The starting design was a 71-residue minibinder that rested a sheet of four strands against helices of shikimate kinase from Acidobacteriaceae. All structures and binding effects described here were computed, and would need confirming by experiment.

Target sequence: MTATAATLEAVPEPTPARSVPSAAHHPAPAGYDRIVFTGFMGSGKSTVGALLADRLGWTFLDLDTEIERRCGLAVPQIFAQLGEAHFRRQETAALASVLGRSRIVIALGGGAPEELGNRLLLEQTPATAVVFLTAPFATLYDRCQVQAATPGATERPVLADRQKAEARFAARLKHYERIADSTLDTTALSPEATVEAVLREFSQS

Starting sequence: MKWFYYDSEDYAFFVNDEGNVILYDYKEKKVYKQNVDDVEEAEKKLKESKEFREALAKKIKEEGEELEEVE

The binder's W3, F14, I22 and V31 covered a largely nonpolar target surface formed by T92, A96, L116, L120, L121 and Q124. Binder residues W3, Y24 and K33 made hydrogen bonds to target T125, E115 and Q124, respectively. In the binder's tail, E69 formed salt bridges with target R119 and R178, and E71 also paired with R178.

## Round 1: K33Y

Against the target, the K33Y form was predicted to perform worse than the starting design, which remained the running best. In the binder's fourth strand, K33 had hydrogen-bonded to target Q124. A rigid tyrosine may have been unable to follow lysine's flexible path, although the variant gave no reliable pose in which to check this.

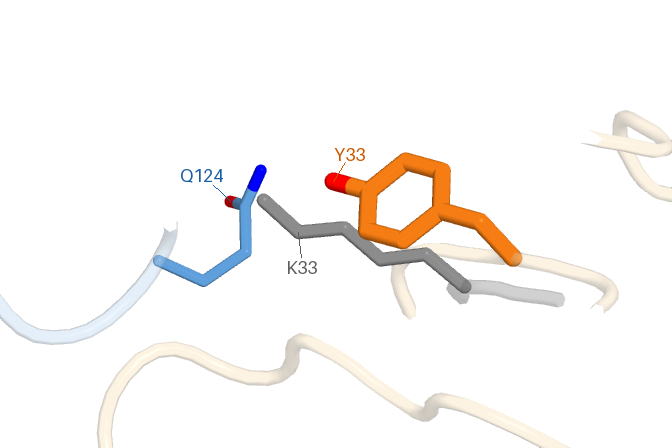
K33Y beside target Q124, with the old side chain gray, the new one orange and the target blue. These views use one predicted model apiece and draw its polar contacts as dashes; a bond that most other predictions lack is treated as absent in the text.

## Round 2: Y24L

The Y24L variant was compared with the running best, and its predicted binding was far better. This third-strand tyrosine had hydrogen-bonded to target E115 and lain against G117, whereas leucine only grazed target T92 and G117. The binder shifted: F14 reached target A93, N16 bonded to the backbone of target Q124, and N20 packed against that glutamine, while E69 lost target R178. The smaller side chain probably let the sheet settle more favorably, outweighing the lost polar contacts. Y24L was carried forward.

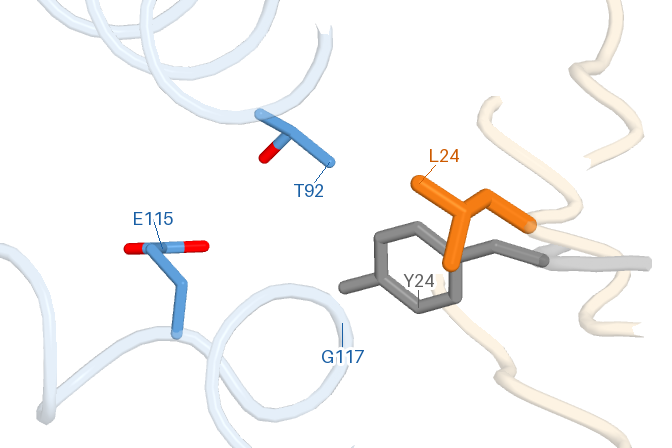
Y24L with target T92, E115 and G117.

## Round 3: K2F, F14W and E68R

The variant with K2F, F14W and E68R was expected to bind far less tightly than the running best. In the second strand, W14 kept phenylalanine's contacts with target T92, A96 and L121 but lost A93, and binder N16 and N20 parted from target Q124. The two loop positions made little contact before or after. The larger ring may have displaced the sheet, but its effect was not isolated.

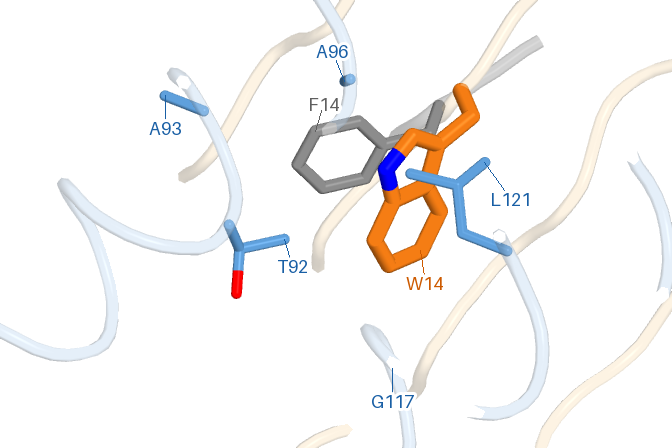
F14W among target T92, A93, A96 and L121.

## Round 4: S8Y, I22M and K47E

After S8Y, I22M and K47E, predicted affinity was reduced. The third strand's I22 had rested on target L120 and L121, but methionine met Q124 instead, in a shifted pose. Binder position 8 still only brushed target R89, and helix position 47 lost a faint contact with target E9. Giving up the leucine pair was a plausible cost, though any of the three replacements could have contributed.

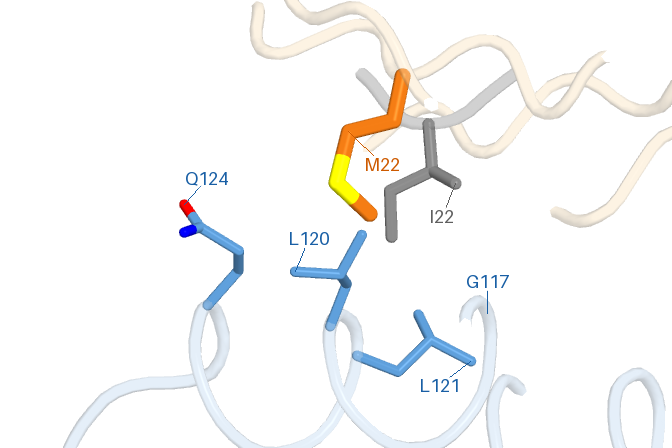
I22M near target L120, L121 and Q124.

## Round 5: E9I, F14D and E71H

The form carrying E9I, F14D and E71H was predicted to perform far worse than the running best, and could not be placed reliably on the target. Binder E9 had skimmed target R89, E71 had bonded through backbone to target K174, and F14 had covered target T92, A93, A96 and L121. Aspartate at 14 was the chief suspect, because burying a charge strips away its water at considerable cost.

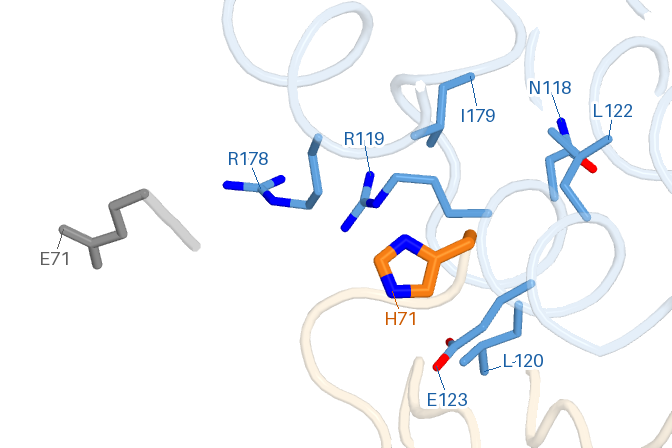
E71H, with the variant laid onto the earlier pose, near target R119, E123 and R178.

## Round 6: W3Y and E71Q

With W3Y and E71Q, computed binding was judged far worse than that of the running best. In the first strand, W3 had contacted target A96, L121 and Q124 and hydrogen-bonded to T125. Tyrosine merely leaned on T125, the tail's Q71 lost the bond to target K174, and the pose moved. Tryptophan's broad ring and hydrogen-bond donor seemed to suit this partly polar site, although the tail replacement may have shared the blame.

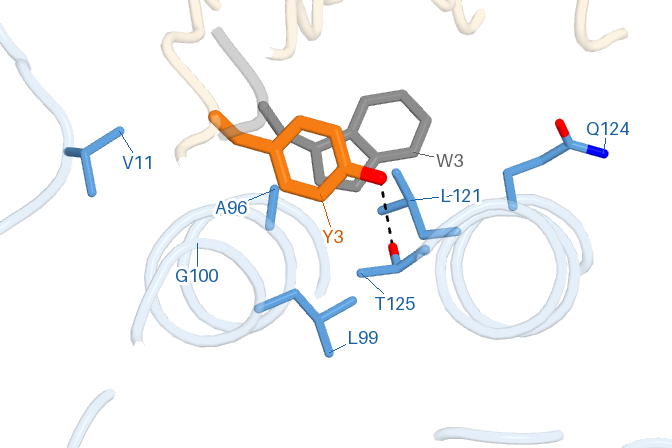
W3Y among target A96, L121, Q124 and T125.

## Round 7: Y5N, E9W and L24G

The Y5N, E9W and L24G variant was expected to bind far less tightly than the running best. No dependable pose emerged. The first strand's Y5 had packed against target L8, E9 and A93 and bonded to R70, while binder E9 and L24 had made only light contact. Asparagine offered less packing surface, and glycine tends to destabilize strands, so either might have done harm.

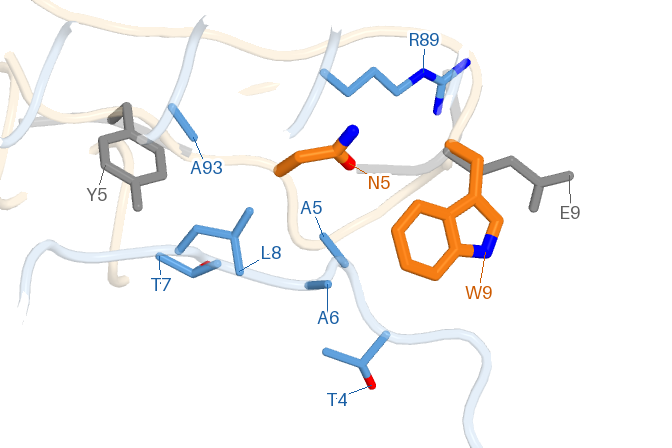
E9W and Y5N, with the variant laid onto the earlier pose, near target L8, R89 and A93.

## Round 8: Y5K, L24F and K47R

Modelled affinity after Y5K, L24F and K47R was greatly reduced, again without a trustworthy pose. Lysine put a charge where the binder's tyrosine had met target L8 and A93, and phenylalanine restored bulk near target G117. Binder K47 had scarcely reached target E9. The result fitted a preference for a ring at 5 and a moderate side chain at 24, without separating the two.

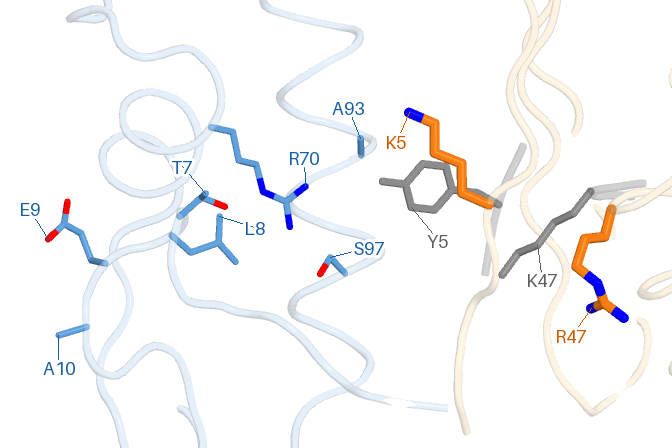
Y5K and K47R near target L8, E9, R70 and A93.

## Round 9: E69K

Against the target, the E69K form was predicted to do worse than the running best. The tail's glutamate had lain against target L116 and formed a salt bridge with R119. Lysine held no lasting contact, and in the altered pose binder F14 left target A93 and A96. Losing the attraction to arginine probably released an anchor at the edge of the interface.

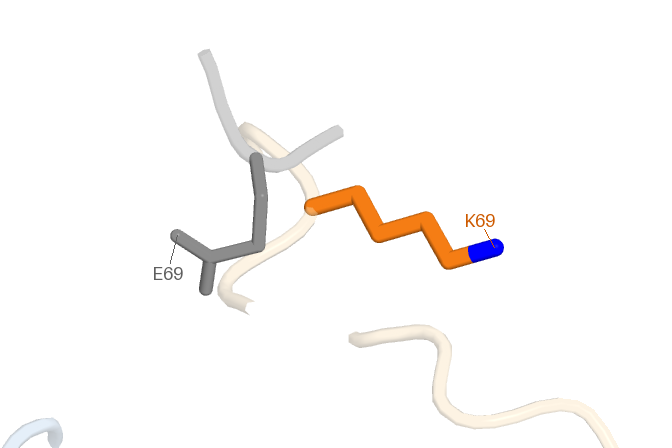
E69K, with the old binder laid onto the new pose and no target residue close enough to draw.

## Round 10: I22V

The I22V variant was assessed against the running best, and its computed binding was far worse. Isoleucine had packed against target L120 and L121, and with valine no convincing pose was found. Both side chains are branched and favor strands, but valine is one carbon shorter. Together with the earlier methionine variant, this suggested that the site required a particular reach and shape as well as nonpolar character.

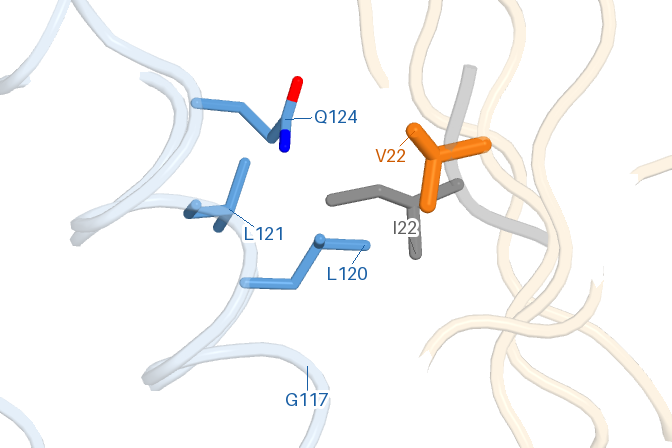
I22V beside target G117, L120, L121 and Q124.

## Round 11: M1T

The M1T variant was expected to bind far less tightly than the running best. At the binder's amino terminus, both methionine and threonine touched target P126, so the local contact did not explain the result. The pose changed, however, with binder F14 losing target A93, and binder N16 and N20 giving way to I22 and K33 at target Q124.

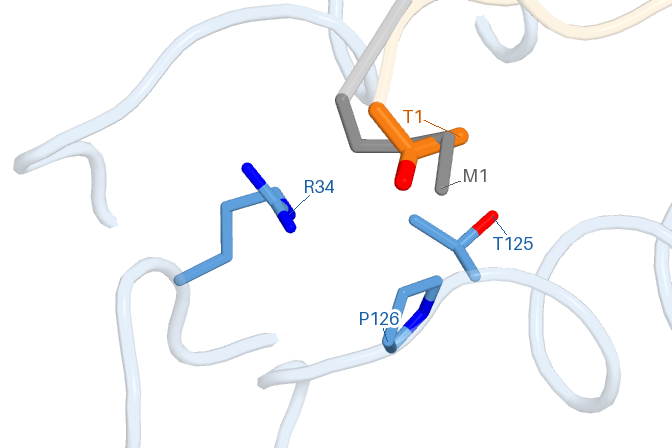
M1T near target R34, T125 and P126.

## Round 12: E9L, L67M and E69P

Predicted affinity after E9L, L67M and E69P fell sharply. In the tail, position 67 exchanged packing on target L120 for a glancing contact with Q124, and proline at 69 lost both target L116 and the R119 salt bridge. Binder position 9 also lost its slight contact with target R89. A loosened tail could have accounted for the shifted pose, though no single replacement could be blamed.

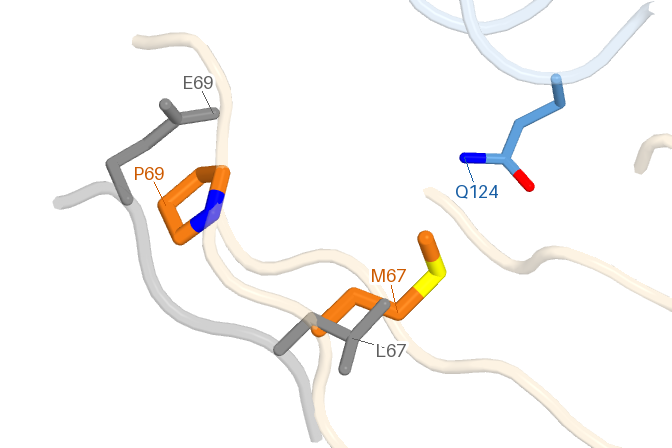
E69P and L67M near target Q124, with the old binder laid onto the new pose.

## Round 13: D7A and E69L

The form with D7A and E69L was predicted to perform far worse than the running best. Leucine preserved the contact with target L116 but could not pair with R119, again hinting that charge mattered at binder position 69. Alanine in the first strand also lost aspartate's light contacts with target A6 and T7, and may have added to the decline.

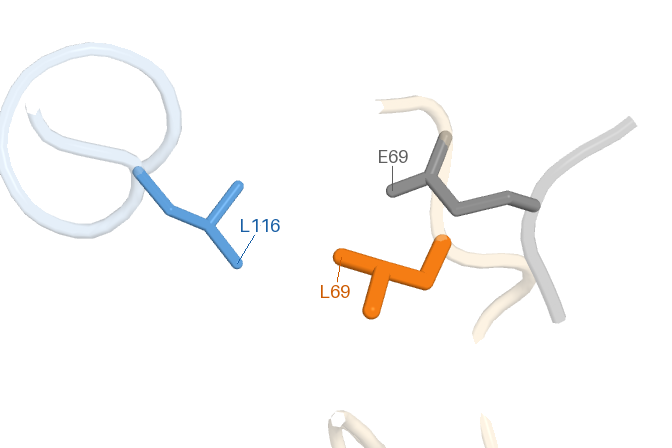
E69L beside target L116, with the old binder laid onto the new pose.

## Round 14: N20V and E69D

The variant with N20V and E69D was judged better than the running best in computed binding. In the third strand, valine kept asparagine's packing against target Q124, which binder K33 now joined. The shorter aspartate gave up target L116 but retained the R119 salt bridge. Valine's preference for strands may have helped, as may the less flexible acid. Both replacements were carried forward.

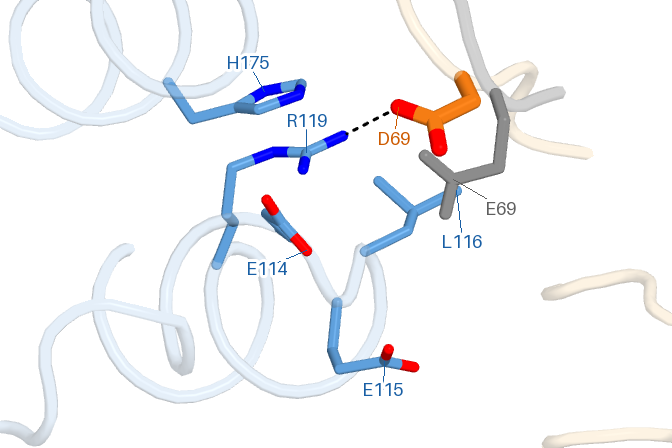
E69D near target L116, R119 and H175.

## Round 15: E18L, Q34M and A42T

The E18L, Q34M and A42T variant was expected to bind more tightly than the running best. In a binder loop, E18 had hardly reached target P126, whereas leucine packed against it. Position 34 in the fourth strand and position 42 in the helix had no stable target contact in either form. Pairing leucine with proline's nonpolar ring was the likeliest benefit, though it was not tested alone. All three replacements were kept.

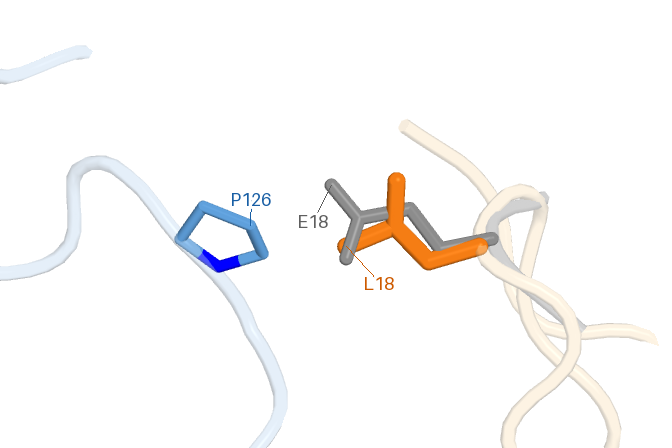
E18L beside target P126.

## Round 16: V31R

After V31R, modelled affinity was much reduced. This fourth-strand valine had rested on target L116, and the arginine variant had no well-defined pose. A long, charged side chain probably fitted poorly where a compact, nonpolar one had met leucine.

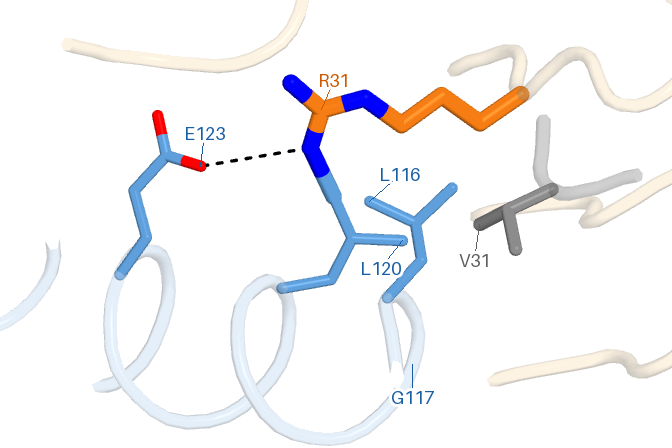
V31R near target L116, G117, L120 and E123.

## Round 17: F4H

Against the target, the F4H form was predicted to perform on a par with the running best. The first strand's F4 had lain along target A5, A6 and T7. Histidine made no persistent contact, and binder Y5 lost target L8, so this packing apparently contributed little. The replacement was not adopted.

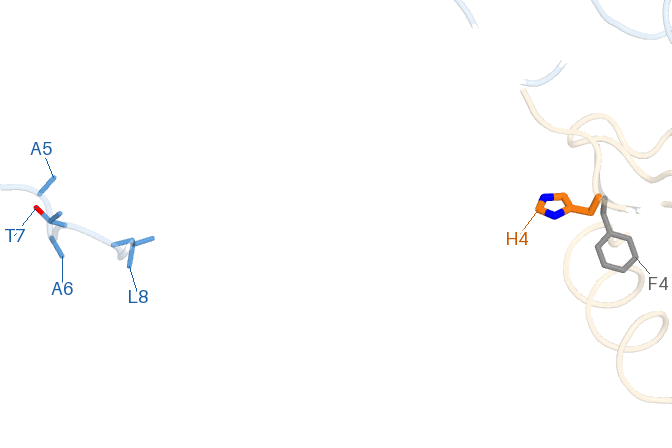
F4H alongside target A5, A6, T7 and L8.

## Round 18: N16W and D69E

With N16W and D69E, predicted binding was judged far worse than that of the running best. In the second strand, tryptophan traded asparagine's bond to the target Q124 backbone for packing on P126. The binder shifted, separating its L18, V20 and I22 from target P126, Q124 and L120, respectively. Glutamate at 69 kept target R119 and added a salt bridge to R178. The bulky ring may have disturbed more than that bridge repaid, although the two effects were not separated.

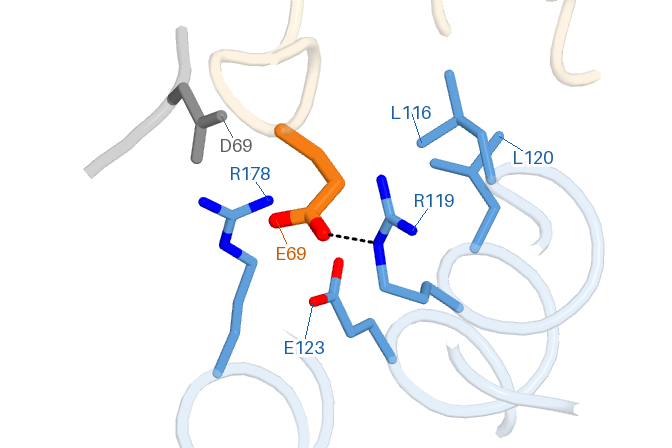
D69E near target R119 and R178, with the old binder laid onto the new pose.

## The final design and what the target favored

The overall best design came from round 15 and carried E18L, N20V, Y24L, Q34M, A42T and E69D. It was predicted to bind far better than the start. In its confidently modelled interface, binder W3, Y5 and D7 also paired backbone to backbone with target L8, A6 and T4.

Final sequence: MKWFYYDSEDYAFFVNDLGVVILLDYKEKKVYKMNVDDVEETEKKLKESKEFREALAKKIKEEGEELEDVE

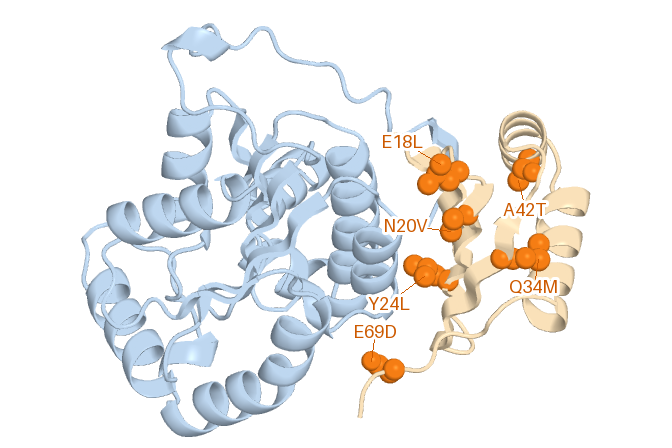
The final complex, with the target pale blue, the binder pale orange and side chains that differ from the start as orange spheres.

The predictions favored a closely fitted nonpolar face over target L116, G117, L120 and L121. Single replacements supported isoleucine at binder position 22, leucine over tyrosine at 24 and valine at 31, along with methionine at 1 and lysine at 33. Combined replacements pointed, less directly, to keeping the aromatic W3, Y5 and F14.

Around that core, the predictions favored an acid at binder position 69 for target R119, asparagine at 16 for the backbone of target Q124, and nonpolar side chains at 18, 20 and 67 for target P126, Q124 and L120, though most of this evidence came from grouped replacements. They argued against putting charges on the nonpolar face, shortening I22, stripping the acid from position 69, or adding bulky rings that could move the sheet.